Substitutions in a minibinder against (2E)-enoyl-[ACP] glycyltransferase

A phenylalanine sits midway along a strand of the target, the (2E)-enoyl-[ACP] glycyltransferase of Actinomycetes, offering a 73-residue minibinder both a backbone to pair with and a ring to pack against. Every structure and binding effect described here is computed rather than measured.

Target sequence: MPAPEEEHALRFGEDAELLDRVLRPYREHCKYLKSAVVTASTDPDTAPLTARCEFEIPESCYIDDTGHFNAVEFNICYNQMFYYVAAKAVLEKAAEPYAQWTMDDYWRRQLPNILITDFRSSFRRAMHGKRFYGEISFTRIHQRGSLLINDTRCRYWDDGTGDCRGEVKVVITDAPAVG

Starting binder: SDLAEEYGIDLQVEIEELDNGYVEVDVRLSRDGIESRMIFDVNLEDPEPEVRGVIEIALQYFVQIIKAVERAQ

Here is the predicted structure of the unmutated complex.
Amino acid sequence: MPAPEEEHALRFGEDAELLDRVLRPYREHCKYLKSAVVTASTDPDTAPLTARCEFEIPESCYIDDTGHFNAVEFNICYNQMFYYVAAKAVLEKAAEPYAQWTMDDYWRRQLPNILITDFRSSFRRAMHGKRFYGEISFTRIHQRGSLLINDTRCRYWDDGTGDCRGEVKVVITDAPAVG
Amino acid sequence: SDLAEEYGIDLQVEIEELDNGYVEVDVRLSRDGIESRMIFDVNLEDPEPEVRGVIEIALQYFVQIIKAVERAQ
């Protein structure tokens, strides 16, 4: 009989097809998320969903390339992580209430219904913006009527001393009713 | 900005220089009892374009929240 910890967590490998679909709305040079490994957990003391991610930003999104990861890019990368993890949770039926969604439910809502309502970032130490890593943790997922509320934390780091962190609340509106 | 005026959004921005080469941009938005707060660290080296960008991000999300509330009515 496997250990309870092994049964509480599922790790999903990279899904290039899903990532491509999630990022399709972005211009090619703004597709920053390059890979993500999602872990889902049913352990009540652990975040329901986490992901370890890799990013590349080949050119700055609106100013000359300074080599520094900036606050606008922080937000874009966060959205790409959130979208991918939410989509993956639906596809794999990995966390409530996402497990009750269809992928069609997800695709209809990705652009019009996933809204950041509260956001705090902190750049502890500057990062190079070319290649770096990220992590997102959905620390709490709960639904109130048609609003699906996601409390999340994130972190970005590079191979040097770069360290950026965030706390972000995302509300998905018009969420499917849960049974 | 034009978006805040168009939607009647009360926009408050506070900027505080930090000890680490960043400024903290604290954006508070409200309308009709709906509130949002977004706090960004912006690099002090040539901050103006980046500050403008994060304020626009905050406004765009808040406008989407307003539209979502209006659709529910």
């Amino acid at each position: 009989m496997p250990a309870p910890e092994e049964e509480h967590a599922l790790r999903f490998g990279e899904d290039a097809e899903l990532l491509d679909r999630v990022l399709r709305p972005y211009r090619e040079h703004c597709k920053y998320l390059k890979s993500a490994v999602v872990t889902a957990s049913t352990d009540p003391d652990t975040a329901p969903l986490t992901a370890r991610c890799e990013f590349e930003i080949p050119e700055s999104c609106y100013i000359d390339d300074t080599g520094h990861f900036n606050a606008v890019e922080f937000n874009i990368c966060y959205n790409q992580m959130f979208y991918y993890v939410a989509a993956k949770a639906v596809l794999e039926k990995a966390a409530e209430p996402y497990a009750q969604w269809t992928m069609d439910d997800y695709w209809r809502r990705q652009l019009p219904n996933i809204l950041i309502t509260d956001f705090r970032s902190s750049f502890r130490r500057a990062m190079h913006g070319k290649r770096f890593y990220g992590e997102i943790s959905f620390t709490r997922i709960h639904q109130r009527g048609s609003l699906l509320i996601n409390d999340t934390r994130c972190r970005y780091w590079d191979d040097g001393t770069g360290d950026c962190r965030g706390e972000v609340k995302v509300v998905i509106t018009d969420a499917p009713a849960v049974g | 900005s034009d978006l805040a005026e168009e939607y009647g959004i009360d926009l408050q921005v506070e900027i505080e220089e930090l000890d680490n080469g960043y400024v903290e941009v604290d954006v508070r938005l409200s309308r009709d009892g709906i509130e949002s707060r977004m706090i960004f660290d912006v690099n002090l080296e040539d901050p103006e374009p980046e500050v403008r960008g994060v304020i626009e991000i905050a406004l765009q999300y808040f406008v989407q929240i307003i539209k979502a509330v209006e659709r529910a009515q």

That phenylalanine is F119. The binder's third strand pairs with it and with target S121, while the binder's second helix runs past target A71, N75 and N79 toward L115. Each trial modifies the incumbent, the best design so far, and its substitutions carry forward only where stated.

Trial 1 combines M38V, P49W and I65H. On the binder's strand, M38 touches target I116 and F119; on its helix, P49 meets target I63, and I65 meets L115 and T117. The predicted consequence for complex formation is about nil. V38 gives up I116, W49 still rests on I63, and H65 only grazes its partners. These thinner contacts do not explain the tie.

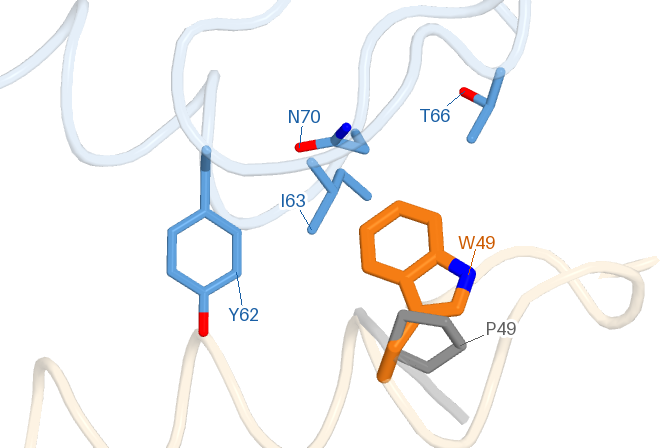
P49W near target Y62, I63 and N70, with the old side chain gray, the new one orange and target residues blue. These views use one predicted model apiece and draw its polar contacts as dashes; a bond that most other predictions lack is treated as absent in the text.

Trial 2 makes Y61V, replacing a helix tyrosine that hydrogen-bonds to target N79 and leans on I116. The expected effect on affinity is detrimental. Valine keeps I116 but cannot bond to N79, which suggests that a long, polar side chain is useful here.

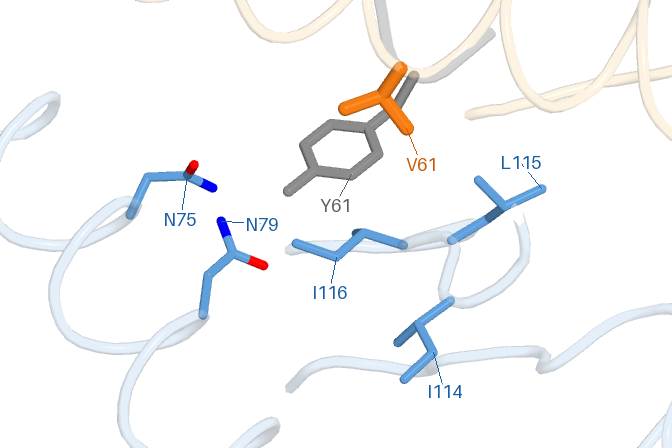
Y61V beside target N75, N79 and I116.

Trial 3 makes I57V where the helix lies against target V72 and N75. Compared with the incumbent, the computed binding outcome is a gain, and V57 is kept. Both contacts survive, while binder A68 picks up target L115 and binder R71 bonds to the backbone of target P112. The smaller side chain may let the helix settle differently.

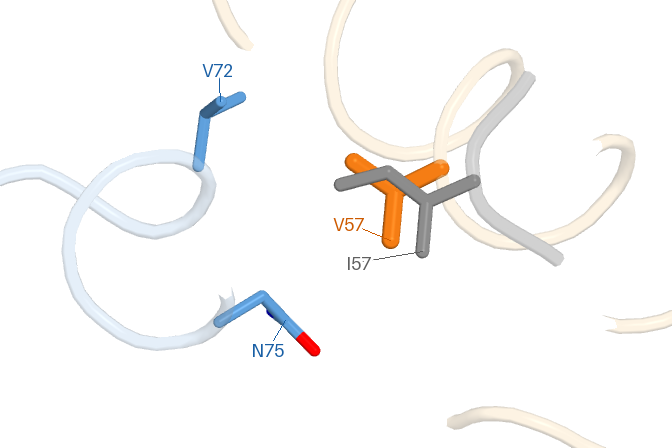
I57V beside target V72 and N75.

Trial 4 makes Q64K at a helix glutamine that only brushes target L111 and L115. Per the model, this probably enhances recognition, and K64 is kept. Lysine bonds to the target backbone at L111 and I114 and lies against P112 and L115. Its ammonium group likely suits the backbone carbonyls while its stem covers nonpolar surface.

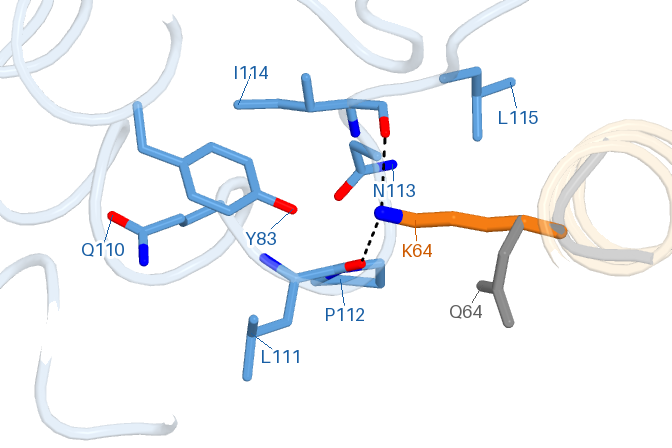
Q64K among target L111, P112, I114 and L115.

Trial 5 makes A68K a turn farther along, where alanine rests on target L115. The predicted effect on binding goes down as unfavorable. K68 keeps L115 and bonds to the backbone of target P112, but binder R71 loses its own bond there. The two cations may compete for one site.

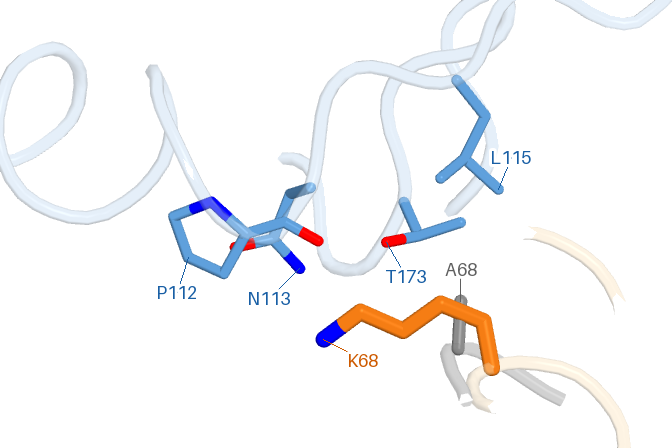
A68K near target P112, L115 and T173.

Trial 6 combines D41E, Y61S and A68G. Strand residue D41 bonds to target S121 and F123 and touches S122; Y61 now engages target N75, N79 and I116; A68 meets target L115. The modelled consequence for complex formation is a loss. E41 drops the S121 bond, S61 scarcely reaches I116, and G68 makes no lasting contact. Shortening the helix side chains plausibly hurts, though no substitution is isolated.

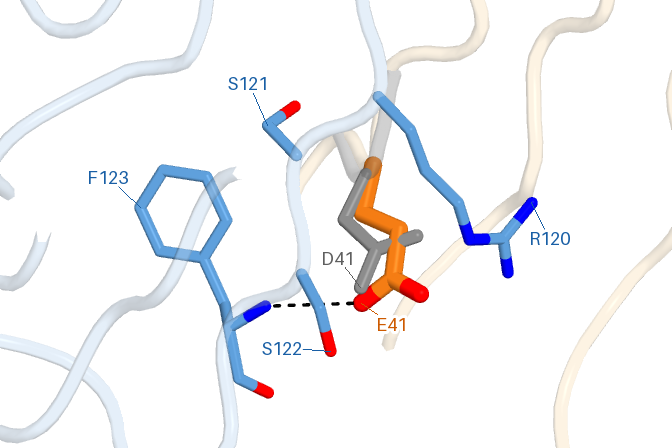
D41E beside target S121, S122 and F123.

Trial 7 makes K64L, replacing the lysine bonded to the backbone of target L111 and I114. The expected effect on affinity is strongly detrimental. Leucine retains only the packing against target L115. Since glutamine also trails lysine, reach and a charged hydrogen-bond donor both seem to matter.

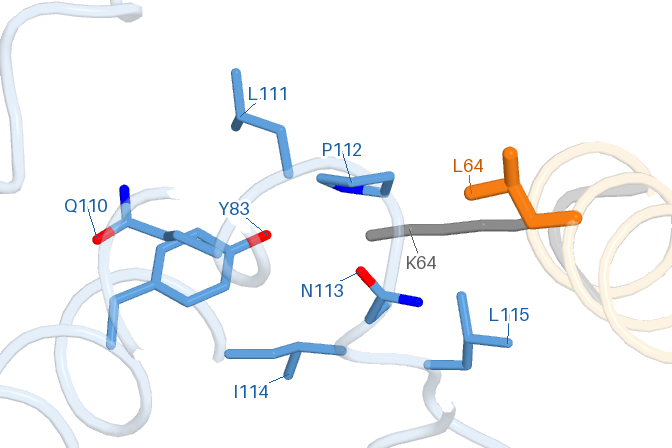
K64L among target L111, P112, I114 and L115.

Trial 8 combines D41Y, E50L and G53I. D41 lies along target S121 to F123; in the helix, E50 touches target N70 and bonds to the A71 backbone, and G53 skims target V72. Against the incumbent, the predicted binding outcome is a loss. Y41 covers S121 to F123 and makes a backbone bond with A71, L50 touches target Y62 and N70, and I53 adds little. The E50 bond and a salt bridge from binder E24 to target R120 vanish, and either could contribute.

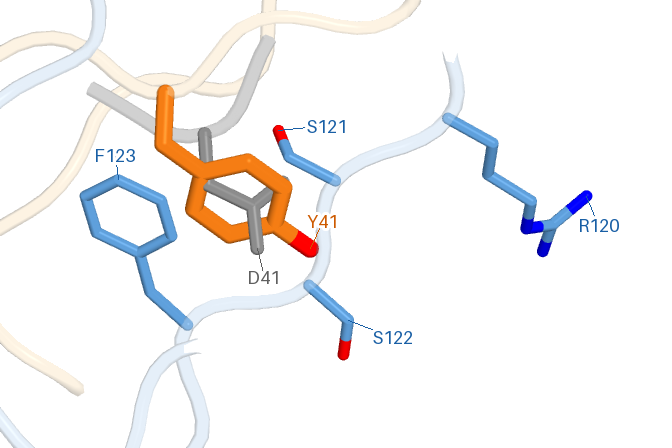
D41Y beside target R120 through F123.

Trial 9 combines I39A, I65V and A68T. I39 pairs with target F119 and S121 and leans on R120; I65 and A68 share target L115, with I65 also on T117. Per the model, the set probably impairs recognition. A39 keeps its pairing, V65 loses T117, and T68 adds target T173. Binder R37 loses its backbone bond to F119, hinting at a loosened strand.

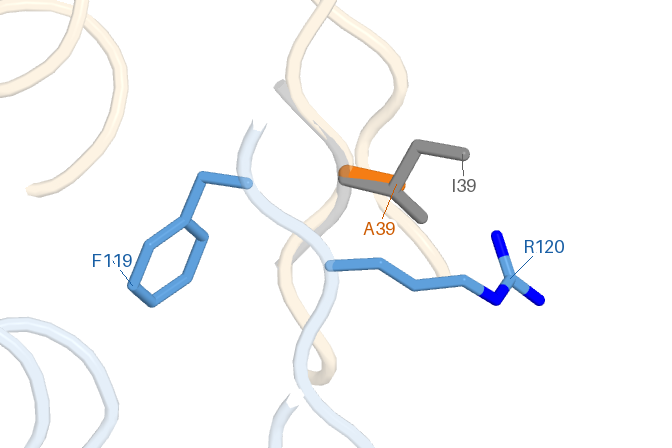
I39A beside target F119 and R120.

Trial 10 combines I39V, E45D and Y61E. I39 lies against target R120, loop residue E45 grazes target H68, and Y61 bonds to target N75 and N79. The computed effect on binding is entered as favorable, and all three are kept. V39 preserves the strand pairing, D45 stays marginal, and E61 holds N79 and target I116. Glutamate may supply the polar reach that valine lacks at 61, but the contacts do not clearly explain the gain.

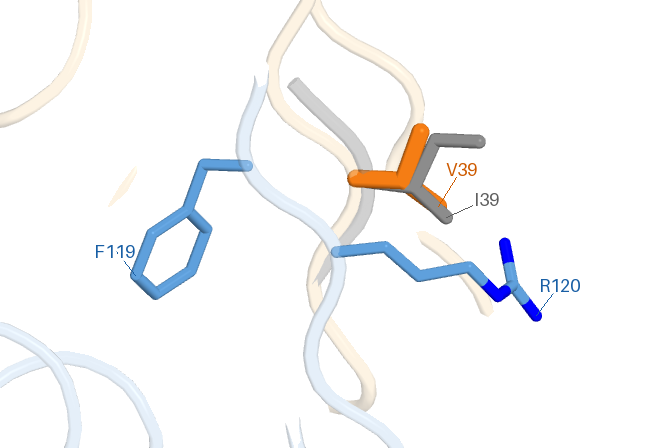
I39V beside target F119 and R120.

Trial 11 combines D41S, D45Q, V54W and E56M. D41 touches target S122 and F123, and D45 skims target H68; in the helix, V54 meets target A71 and E56 has no stable partner. The predicted consequence for complex formation is a loss. S41 pairs with the target backbone at S121 and F123, while Q45 and M56 stay unengaged. W54 reaches target F119 as binder F40 loses it, so crowding is one possible cause.

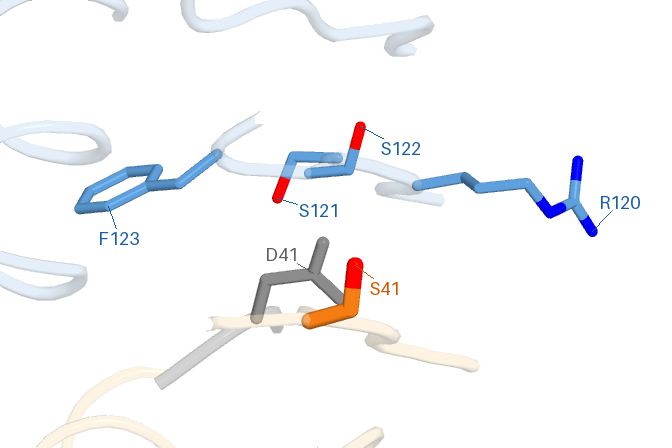
D41S beside target S121, S122 and F123.

Trial 12 combines Y22F, M38E, F40W and R71M. Y22, on the second strand, rests on target F123; M38 and F40 share target F119; R71 bonds to target P112. The expected effect on affinity is severely detrimental. F22, E38 and W40 keep those partners, but M71 disengages and binder K64 loses its bond to target I114. A carboxylate against F119 and the missing bonds are both plausible costs.

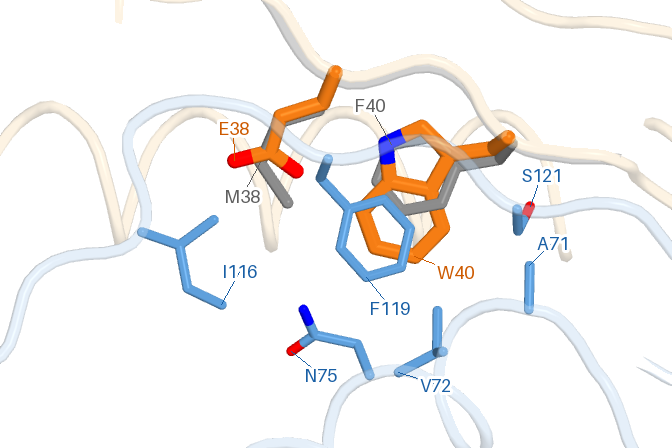
F40W and M38E near target A71, N75, I116 and F119.

Trial 13 combines S36A, M38F, F40M and D41A along the third strand. The old residues respectively graze target T117, touch F119, span A71 and F119, and meet S122 and F123. Relative to the incumbent, the modelled binding outcome is a gain, and all four are kept. A36 settles on T117, F38 covers I116 and F119, M40 adds S121, and the A41 backbone bonds to S121. Binder R37 also pairs with target T117. A less polar, better-fitting strand face may be responsible, with the credit undivided.

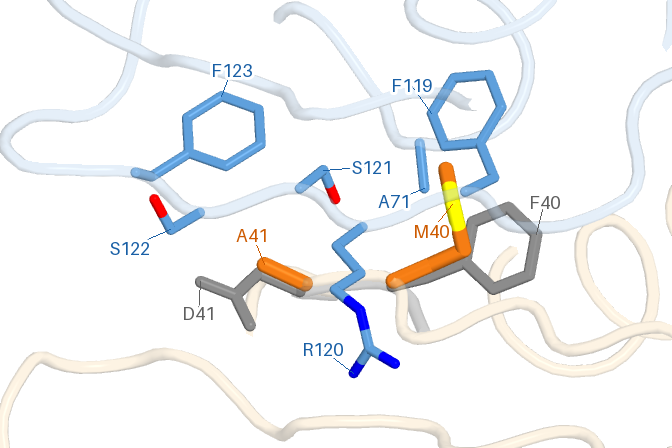
D41A and F40M near target A71, F119, S121 and F123.

Trial 14 makes G53A at a helix glycine just within reach of target Y62, I63 and V72. Per the model, recognition is probably left intact, and the incumbent stands. Alanine meets Y62, but some packing elsewhere slips, including binder M40 on target S121, perhaps cancelling the benefit.

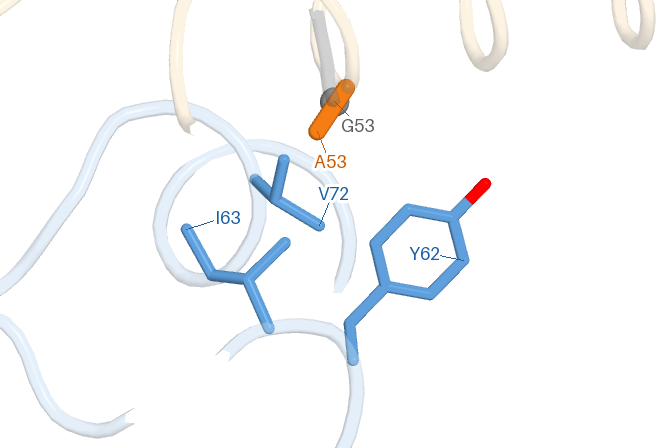
G53A near target Y62, I63 and V72.

Trial 15 combines R37W, F38L, M40Q and E50L. R37 pairs with target T117 and F119, F38 and M40 flank F119, and E50 engages target I63, N70 and A71. The predicted effect on binding goes down as very unfavorable. W37 loses T117, L38 loses target I116, Q40 leaves F119 while bonding to target S121, and L50 only skims N70. Strand and helix seem to loosen together.

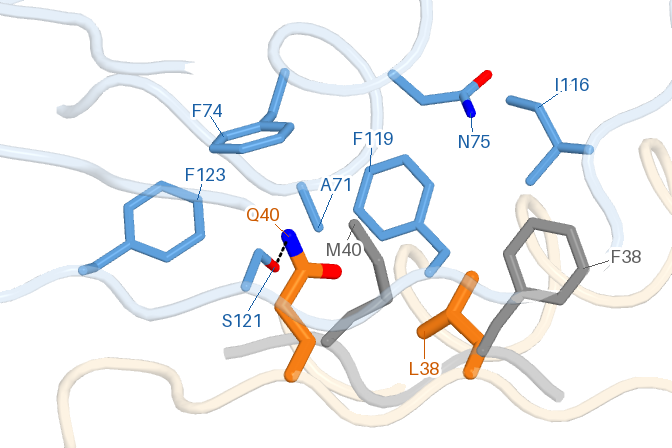
M40Q and F38L near target A71, I116, F119 and S121.

Trial 16 makes N43H at the end of the third strand, against target H68. The computed consequence for complex formation is no real difference. Histidine makes the same contact, and nothing else shifts.

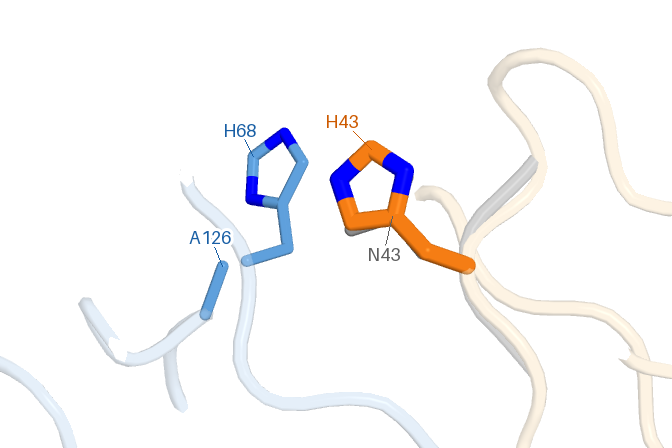
N43H near target H68 and A126.

Trial 17 makes N43Q, replacing the same asparagine on target H68. No appreciable effect on affinity is expected. Glutamine adds a hydrogen bond to H68, which may merely replace one to water. The position appears tolerant of these polar side chains.

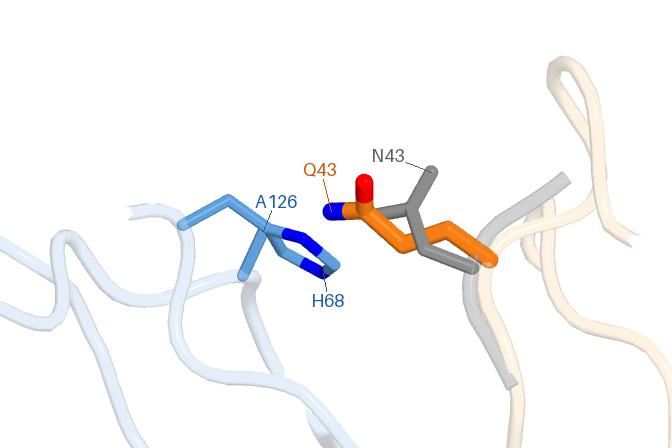
N43Q near target H68 and A126.

Trial 18 combines R37Y, V39F and E61F. R37 sits near the like charge of target R120, V39 leans on R120, and E61 now only touches target I116. Against the incumbent, the predicted binding outcome is a large loss. Y37 bonds to R120, F39 keeps the pairing, and F61 adds target N75. However, binder N20 and Y22 let go of target F123, and binder M40 leaves target A71. The added bulk may shift the binder off these supports.

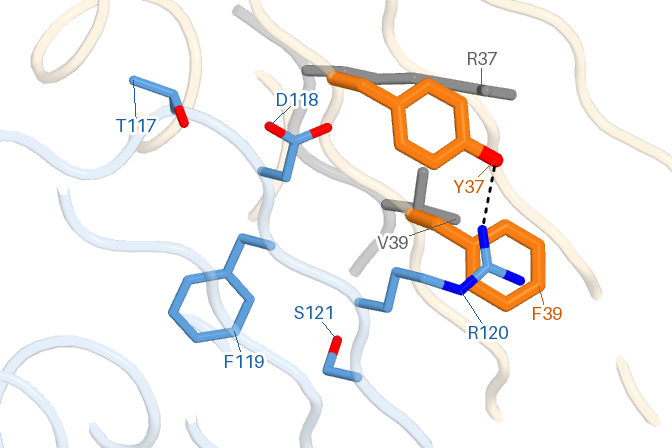
R37Y and V39F along target T117 through S121.

The best design is the incumbent from trial 13, carrying S36A, M38F, I39V, F40M, D41A, E45D, I57V, Y61E and Q64K. It is predicted to bind far better than the start, with a confidently modelled interface.

Final binder: SDLAEEYGIDLQVEIEELDNGYVEVDVRLSRDGIEARFVMAVNLDDPEPEVRGVIEVALQEFVKIIKAVERAQ

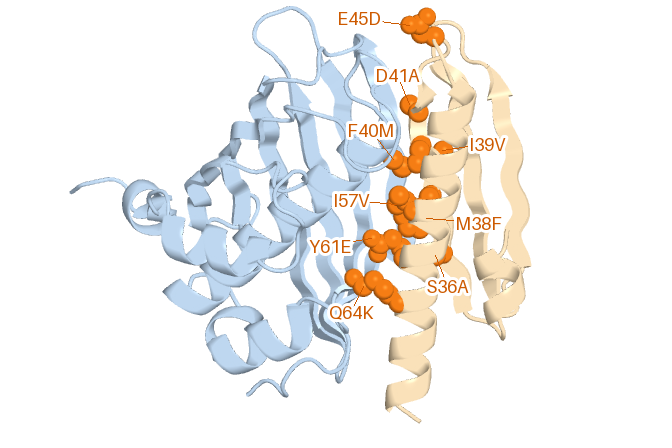
The final complex, with the target pale blue, the binder pale orange and side chains that differ from the start as orange spheres.

The predictions favor a binder strand paired with target T117 to S121 through positions 37 and 39, with nonpolar F38 and M40 around target F119 and small residues at 36 and 41, although these side chains are supported only as a group. On the helix, single substitutions favor valine over isoleucine at 57 and lysine at 64, bonded to the target backbone at I114. More tentatively, the predictions favor a long polar residue at 61, though its N79 bond is absent from the final model, along with retaining binder E50 on target A71, R71 on P112, and N20 and Y22 on F123. They disfavor leucine at 64, valine at 61 and lysine at 68, as well as combinations that put polar groups against F119 or crowd the paired strand with bulky rings.